# A minibinder against a Brevundimonas sensor histidine kinase

One glutamate stood out at this site, a negative charge on a helical surface made largely of leucine, valine and methionine. It belonged to our target, a sensor histidine kinase from Brevundimonas sp., of which this sequence may be a single domain.

Target: MNWVSDLVSAMTLMAERGTRSGAPDFATYMSETLGFWARLCESRGLKLSVNGDVPPLPITLHLPLAIVLHEIMGEVVRNYEPGAVGQAAAVAFAASATDISMVVSATTPAGNDAVHAESMALVEGLVSLLGGQAVCSEPGRGGLTVKVHLPLAARQLQ

Starting minibinder: SIDELIAQFKRFISDTEADLARVLEKKKSLTDGDDLRENEIDRLIDQALIRLFKETLQVLKEFKAS

Co-folded model of the target and the binder:
């Protein structure tokens, strides 16, 4: 039951895109989103760790990054094989005044580390339009890594 | 109530589909590269949101039926 409530909360926050005051800062918004994924992963026996501090970001990046995270985490969960030893996932943030990086990584069986082309097209396309770059690891290496890099200060509009 | 949530997500879908229609129509009149980029971002966001809201709506309907 709690995961359905968490899903509804996460999706309601997405539906509020572009609305006025009351929108949480990026750290709060991302904490709720990652909380959903952590609980979903835990319910399936997959440990999700979050590394690094989530920086404050303009509200215009909240929704695009949440969508990107949703797409990547959906691939991580779909590729998870219950009972396989040593499976883990991580989301890592690093930030400076001018750039943010978000790296999602998971250990997966080599035959299950492929990413749907449509999911990566959305991720790569959206990140590229925002002035960044998304890079996905090659299949067949026993893991999935998606690296997202975005510039912050010079391209942001309210 | 579960019925209120189902109705809410139907409205989210309808509103987002209306926004997508406006985004697609607006594209026809844009010529500036920055405007075209912003329009394409909006299109991708709307398309992703519609998919996510439809998936959430399906989860709610299945929860109601259980």
């Amino acid at each position: 039951m709690n995961w359905v409530s968490d899903l509804v909360s996460a999706m309601t926050l997405m539906a509020e895109r572009g609305t006025r005051s009351g929108a949480p800062d990026f750290a709060t918004y991302m904490s709720e989103t990652l909380g959903f994924w952590a609980r979903l992963c835990e319910s399936r026996g997959l440990k999700l760790s979050v590394n690094g501090d989530v920086p404050p970001l303009p509200i215009t990046l909240h929704l695009p990054l949440a969508i990107v995270l949703h797409e990547i985490m959906g691939e991580v969960v779909r590729n998870y094989e219950p009972g396989a030893v040593g499976q883990a996932a991580a989301v890592a943030f690093a930030a400076s005044a001018t750039d943010i990086s978000m790296v999602v990584s998971a250990t997966t069986p080599a035959g299950n580390d492929a990413v749907h082309a449509e999911s990566m097209a959305l991720v790569e396309g959206l990140v590229s339009l925002l002035g960044g770059q998304a890079v996905c690891s090659e299949p067949g290496r026993g893991g999935l890594t998606v690296k997202v890099h975005l510039p912050l200060a010079a391209r942001q509009l309210q | 109530s579960i019925d209120e949530l189902i109705a809410q997500f139907k409205r989210f879908i309808s509103d987002t589909e209306a926004d997508l229609a406006r985004v697609l129509e607006k594209k026809k009149s844009l010529t500036d590269g920055d405007d075209l980029r912003e329009n394409e971002i909006d299109r991708l966001i709307d398309q992703a949101l519609i998919r996510l809201f439809k998936e959430t709506l399906q989860v709610l309907k299945e929860f109601k039926a259980s």

Every structure and binding outcome here was predicted by a model, and none was measured.

That glutamate was the target's E71. The binder's second helix ran past it, from the target's L129 at one end to W3 and V4 at the other, while its first helix lay against the target's V8, M11, T12 and A15. Each round mutated the best design so far, the baseline. Mutations always refer to the binder, and the residues they touched to the target.

## Along the second helix

We began with R37K, E40Y and L44I. The binder's R37 and E40 had rested on L129, and its L44 on L122 and L126. For this variant, the predicted strength of binding shrank. Y40 still met L129, but K37 and I44 only grazed the target. Isoleucine branches close to the backbone and may have lacked leucine's reach, though the mutations were not separated.

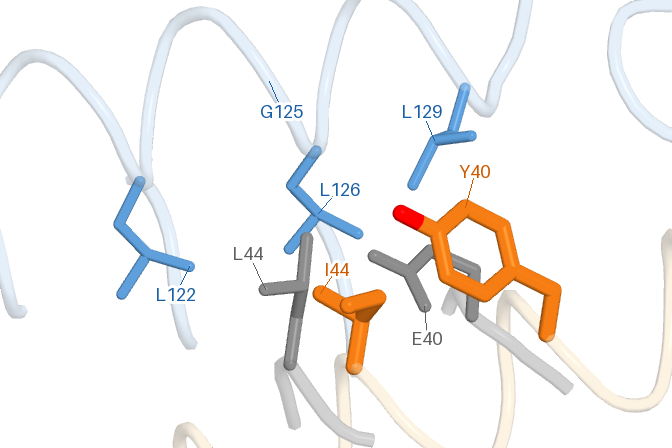
L44I and E40Y near the target's L122, L126 and L129, with old side chains gray, new ones orange and target residues blue. Each close-up shows one of several predicted models, with close polar atoms joined by dashes; some don't hold up in repeat predictions, and the text doesn't count them.

Next came L49W, T56Y and V59M, replacing residues that touched M14 and L63, L7 and M11, and W3, V4 and L7, respectively. Given these, the binder was predicted to bind far worse. W49 added M11 and I67 and Y56 kept the old partners, but M59 held only W3. Enlarging all three may have pushed the helix out of a close fit.

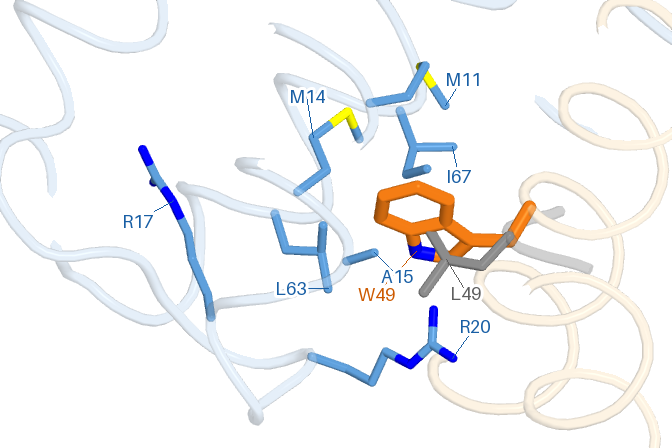
L49W among the target's M11, M14, L63 and I67.

## Around the target's first helix

The third round brought L5N, Q8K and F63E. The binder's L5 had touched V8, its F63 had touched M1, and its Q8 had no steady partner. In silico, affinity rose, and this became the baseline. K8 lay against T12 and hydrogen-bonded to it, N5 and E63 merely brushed the target, and the binder's L60 settled onto V8. The new bond could have helped, as could making two peripheral residues polar, but no mutation could claim the gain alone.

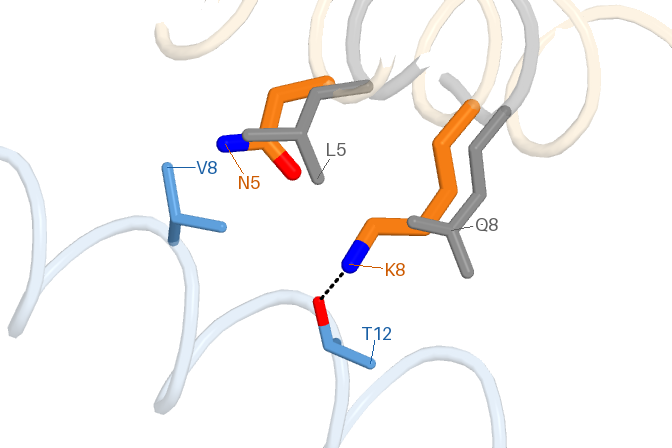
Q8K and L5N beside the target's V8 and T12.

Then we had F9K, R51I and V59I. The binder's F9 had covered V8 and M11, its R51 formed a salt bridge with E71, and its V59 sat against W3, V4 and L7. The combination was likely a large setback. The model could not place the binder with confidence, leaving no contacts to read. A charge facing the greasy V8 and M11 was one plausible cause.

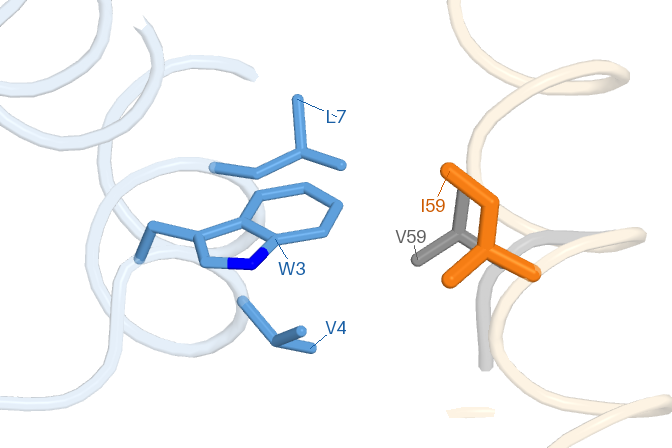
V59I laid onto the earlier design's pose, near the target's W3, V4 and L7.

## Facing E71

R51Y, on its own, replaced the arginine paired with E71. The model expected binding to fall. Y51 hardly reached the glutamate, and the binder's R37 now lay near the like-charged R155. Losing the salt bridge may have contributed, or the bulky ring may simply have suited this spot poorly.

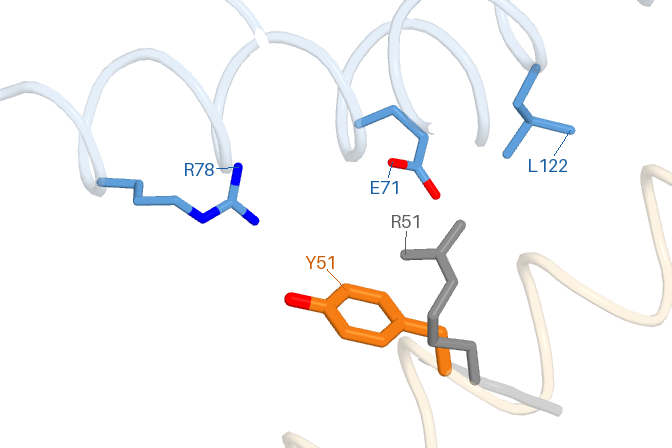
R51Y with the target's E71, R78 and L122.

One position along, L52Q changed a leucine lying against M11 and H70. Here the computed strength of binding shrank. Q52 kept M11 and hydrogen-bonded to E71, but let go of H70. Apparently the bond did not repay the loss of hydrophobic packing.

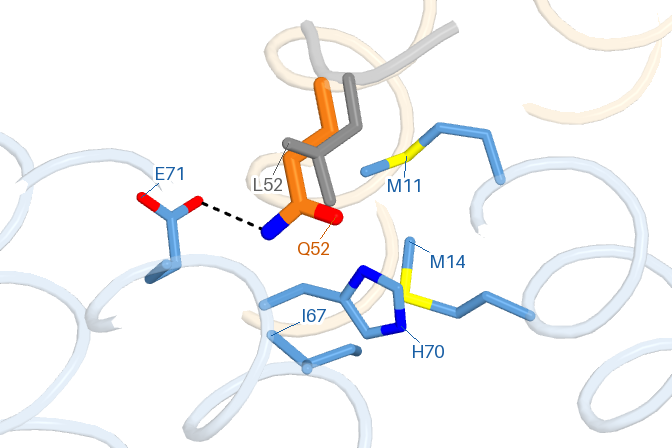
L52Q among the target's M11, M14, I67, H70 and E71.

## Across both helices

F12W, L44V and L60V altered residues touching T12 and A15, L126 and L129, and V8, respectively. With them, the binder was predicted to bind worse. W12 kept its partners, but V44 retained only L126 and V60 scarcely reached V8. The shorter side chains may have loosened the fit, although the tryptophan could not be excluded.

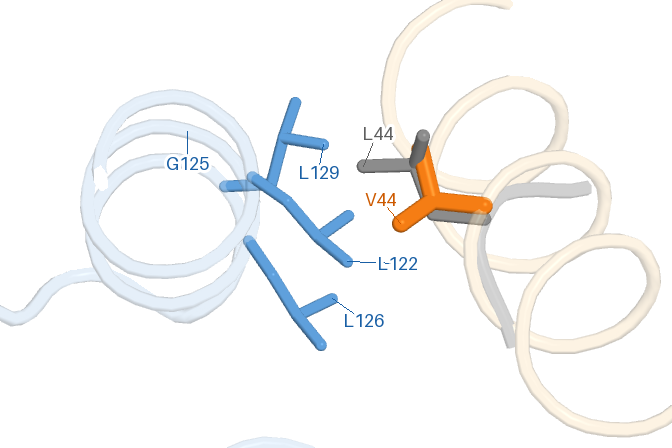
L44V facing the target's L122, G125, L126 and L129.

K8R swapped the lysine bonded to T12 for another positive residue. In silico, affinity was about unchanged, and the lysine stayed. R8 only skimmed V8 and T12, which suggested that the hydrogen bond was worth little.

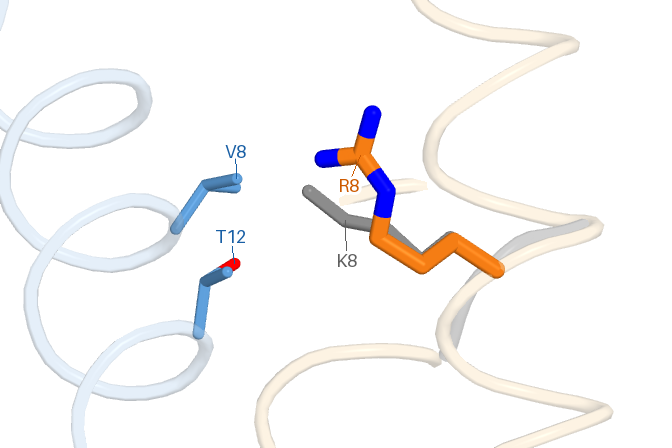
K8R beside the target's V8 and T12.

F9E, E40A and A48H came together. The binder's F9 had touched V8 and M11, its E40 L129, and its A48 I67 and L122. This was likely a major setback. A40 kept L129 and H48 even gained a hydrogen bond to E71, but E9 had little contact left, and the binder's K8 lost T12. A charge at position 9 was again a suspect, as was crowding where alanine had been.

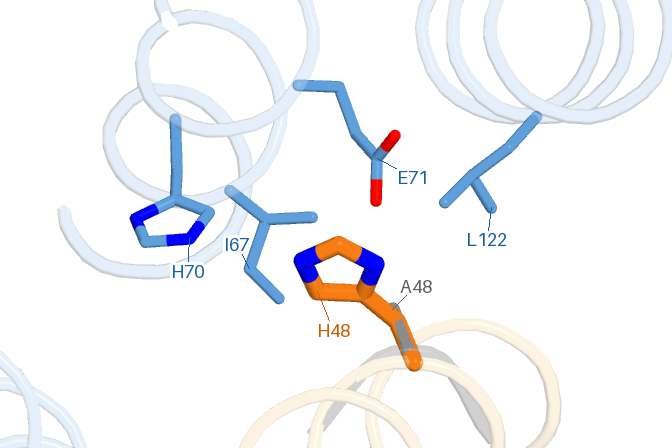
A48H among the target's I67, H70, E71 and L122.

## The middle of the site

L52Y returned to the leucine against M11 and H70. For this mutation, the model expected binding to rise, and it entered the baseline. Y52 lay against M11, M14, I67, H70 and E71, and hydrogen-bonded to both E71 and the backbone of I67. Glutamine had reached E71 too, so the difference was probably a ring that filled the hydrophobic space while presenting a hydroxyl to its polar edge.

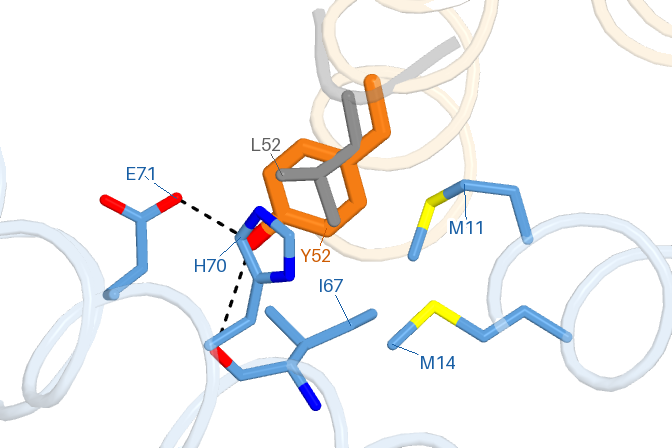
L52Y among the target's M11, M14, I67, H70 and E71.

Next were R37E, I45Y and T56V. The binder's R37 had lain on L129 near R155, its I45 against L63, P64 and I67, and its T56 against L7 and M11. The predicted strength of binding shrank sharply, and no reliable arrangement of the complex emerged. Tyrosine may have been too large for position 45, but without contacts that remained a guess.

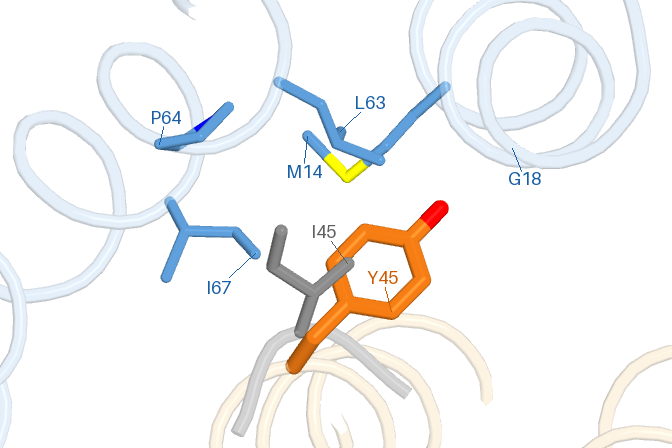
I45Y near the target's M14, L63, P64 and I67.

F9L, R37Y and Y52I changed the ring over V8 and M11, the arginine by L129, and the tyrosine bonded to I67 and E71. So altered, the binder was expected to bind far worse. L9 kept M11, and Y37 gained a hydrogen bond to the backbone of L129 and contact with R155 and L157. I52 still touched M11, M14 and H70 but made no hydrogen bonds. Removing the tyrosine seemed the likeliest cause, though it was not isolated.

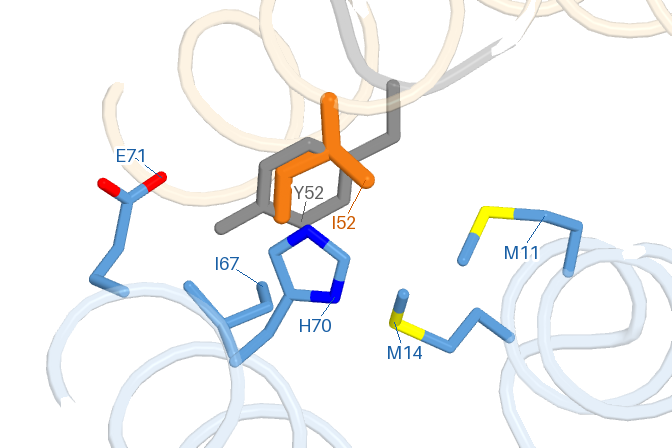
Y52I among the target's M11, M14, I67, H70 and E71.

## V8, M11 and their neighbors

F9L appeared again with R51G and L60V, at residues touching V8 and M11, E71, and V8, respectively. In silico, affinity stayed about level, and the baseline stood. L9 and V60 made only light contact, and G51 had no steady partner. The salt bridge thus looked dispensable, at least with the binder's Y52 engaging E71.

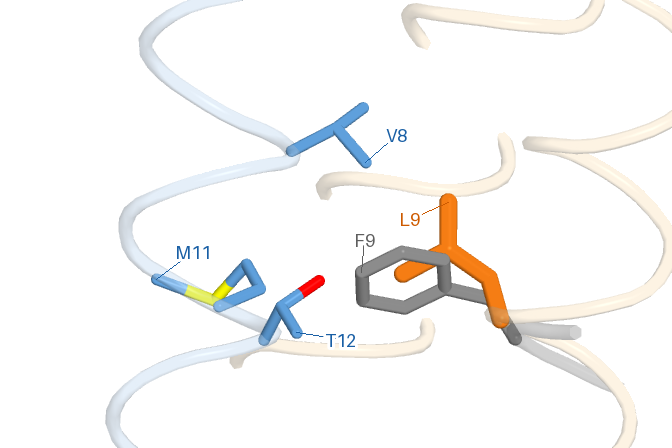
F9L with the target's V8, M11 and T12.

F9I alone replaced the same ring over V8 and M11. It was likely a wash, and was not kept. I9 just grazed M11, and the binder's K8 lost its bond to T12. Position 9 apparently did not need an aromatic side chain.

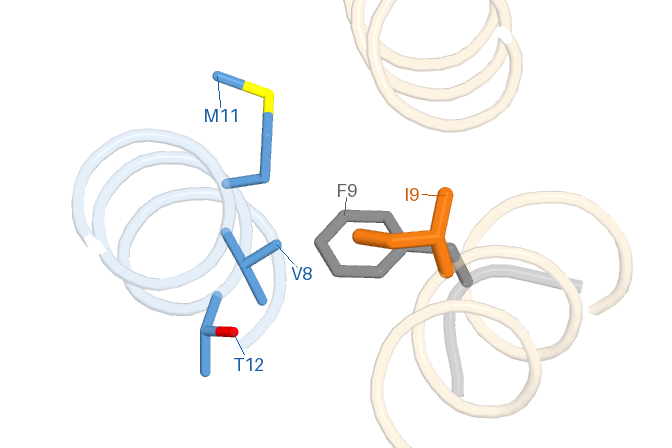
F9I with the target's V8, M11 and T12.

Then came N5K, I41R and Y52H. The binder's N5 had brushed V8, its I41 had rested on L129 and L130, and its Y52 had spanned the space from M11 to E71. The model expected binding to fall. K5 touched V8 and R41 kept both leucines. H52 retained M11, M14 and a bond to E71, but lost I67 and H70. The smaller ring may have underfilled the space, or the charge at position 41 may have been costly.

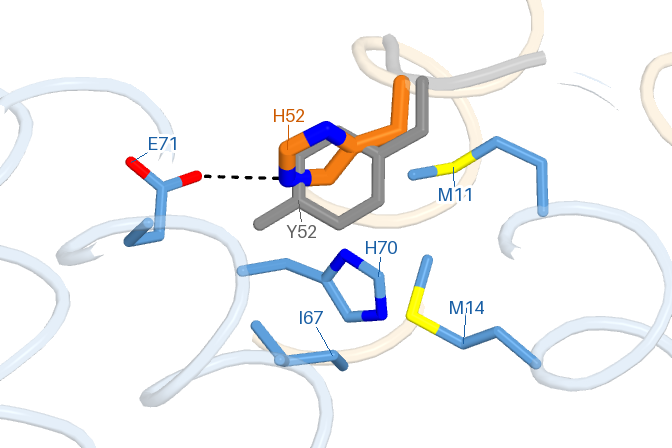
Y52H among the target's M11, M14, I67, H70 and E71.

## The edges of the interface

F9L was next combined with R37K and E40D, changing the ring over V8 and M11 and two residues on L129. For this variant, the predicted strength of binding persisted, and the baseline remained. L9 met M11, while K37 and D40 both stayed on L129. These swaps preserved charge or hydrophobicity, which was presumably enough.

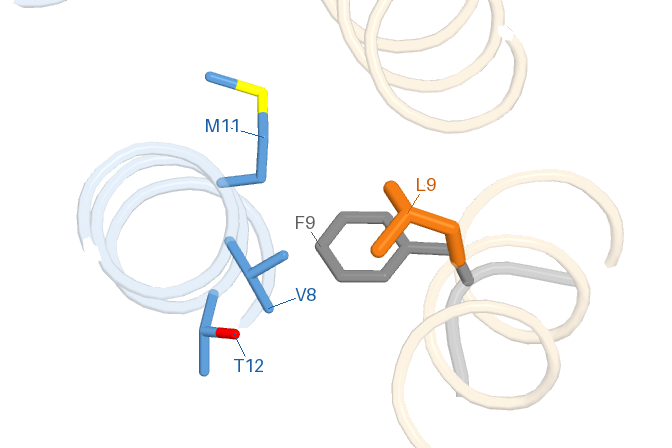
F9L beside the target's V8, M11 and T12.

N5P replaced the asparagine that brushed V8. Given this mutation, the binder was predicted to bind much as before, so the asparagine stayed. P5 touched V8 just as lightly. Proline usually disrupts helices, but was probably tolerated this near the start of one.

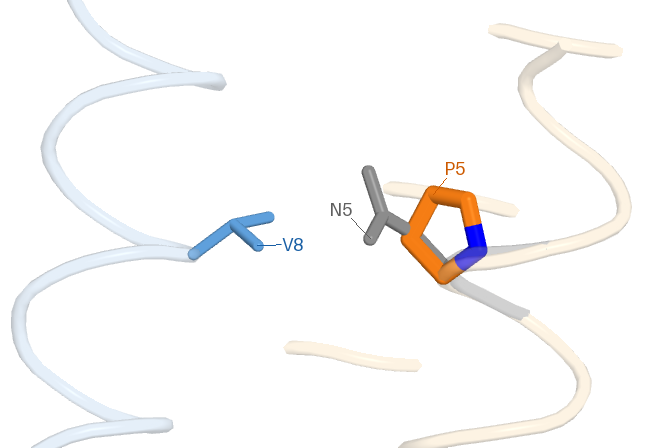
N5P next to the target's V8.

L60Y enlarged the leucine resting on V8. In silico, affinity hardly moved, and the mutation was dropped. Y60 found no lasting contact, suggesting that this position contributed little.

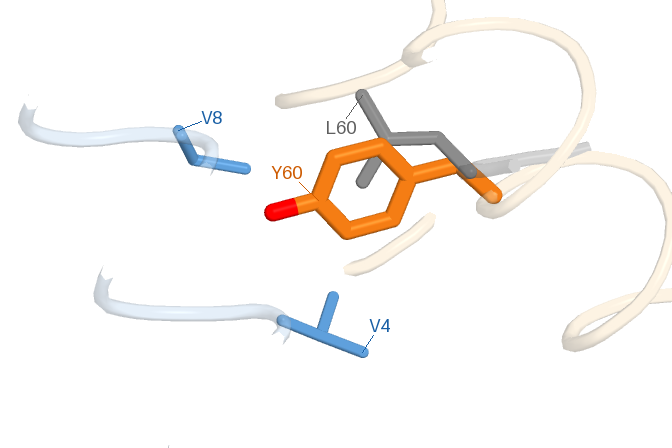
L60Y near the target's V4 and V8.

R51Q, F53L and E63L altered the salt bridge to E71, a ring against M11 and A15, and a glutamate grazing V4. Together they were likely a wash, and none was adopted. Q51 had no steady partner, L53 kept only A15, and L63 brushed M1 and V4. The binder's D19 and D46 formed salt bridges with R17, which may have offset the losses.

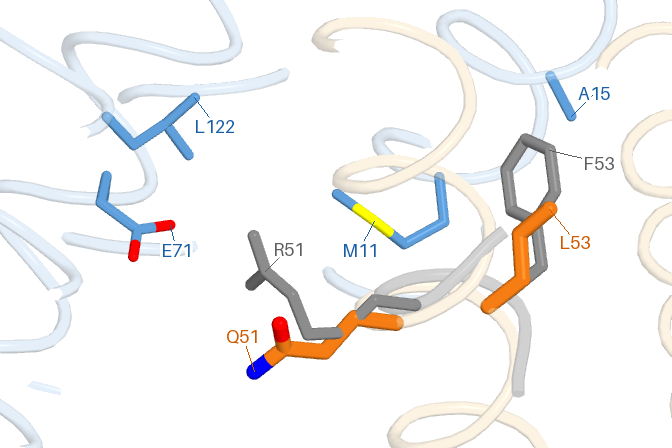
F53L and R51Q with the target's M11, A15, E71 and L122.

## What the target wanted

The best design carried L5N, Q8K, F63E and L52Y. Its modelled interface was confident, and it was predicted to bind far better than the starting design.

Final minibinder: SIDENIAKFKRFISDTEADLARVLEKKKSLTDGDDLRENEIDRLIDQALIRYFKETLQVLKEEKAS

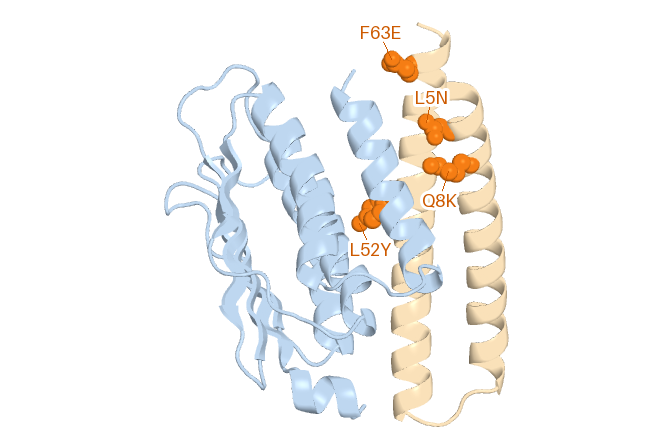
The whole final complex, with the target pale blue, the binder pale orange and side chains that differ from the start as orange spheres.

Above all, the predictions favored tyrosine at binder position 52, filling the space by the target's M11, M14 and H70 while bonding to E71 and the backbone of I67. A bond to E71 alone was not enough, since designs with Q52 or H48 made one and still fared worse.

Around that tyrosine, the model favored keeping the binder's hydrophobic I41 and L44 on the target's leucine patch, I45, A48 and L49 by L63 and I67, and the compact T56 and V59 by L7. Designs that changed these lost predicted affinity, though always with several mutations at once. Binder position 9 accepted phenylalanine, leucine or isoleucine, whereas both designs with a charge there fared far worse.

The edges were more forgiving. N5, K8 and E63 helped the binder as a group, yet each could be replaced, and position 60 tolerated other side chains. With Y52 present, position 51 could give up its salt bridge, although tyrosine there had been unfavorable earlier. What the predictions argued against was charge facing the target's V8 and M11, extra bulk along the close-fitting second helix, and trading hydrophobic packing for a lone hydrogen bond.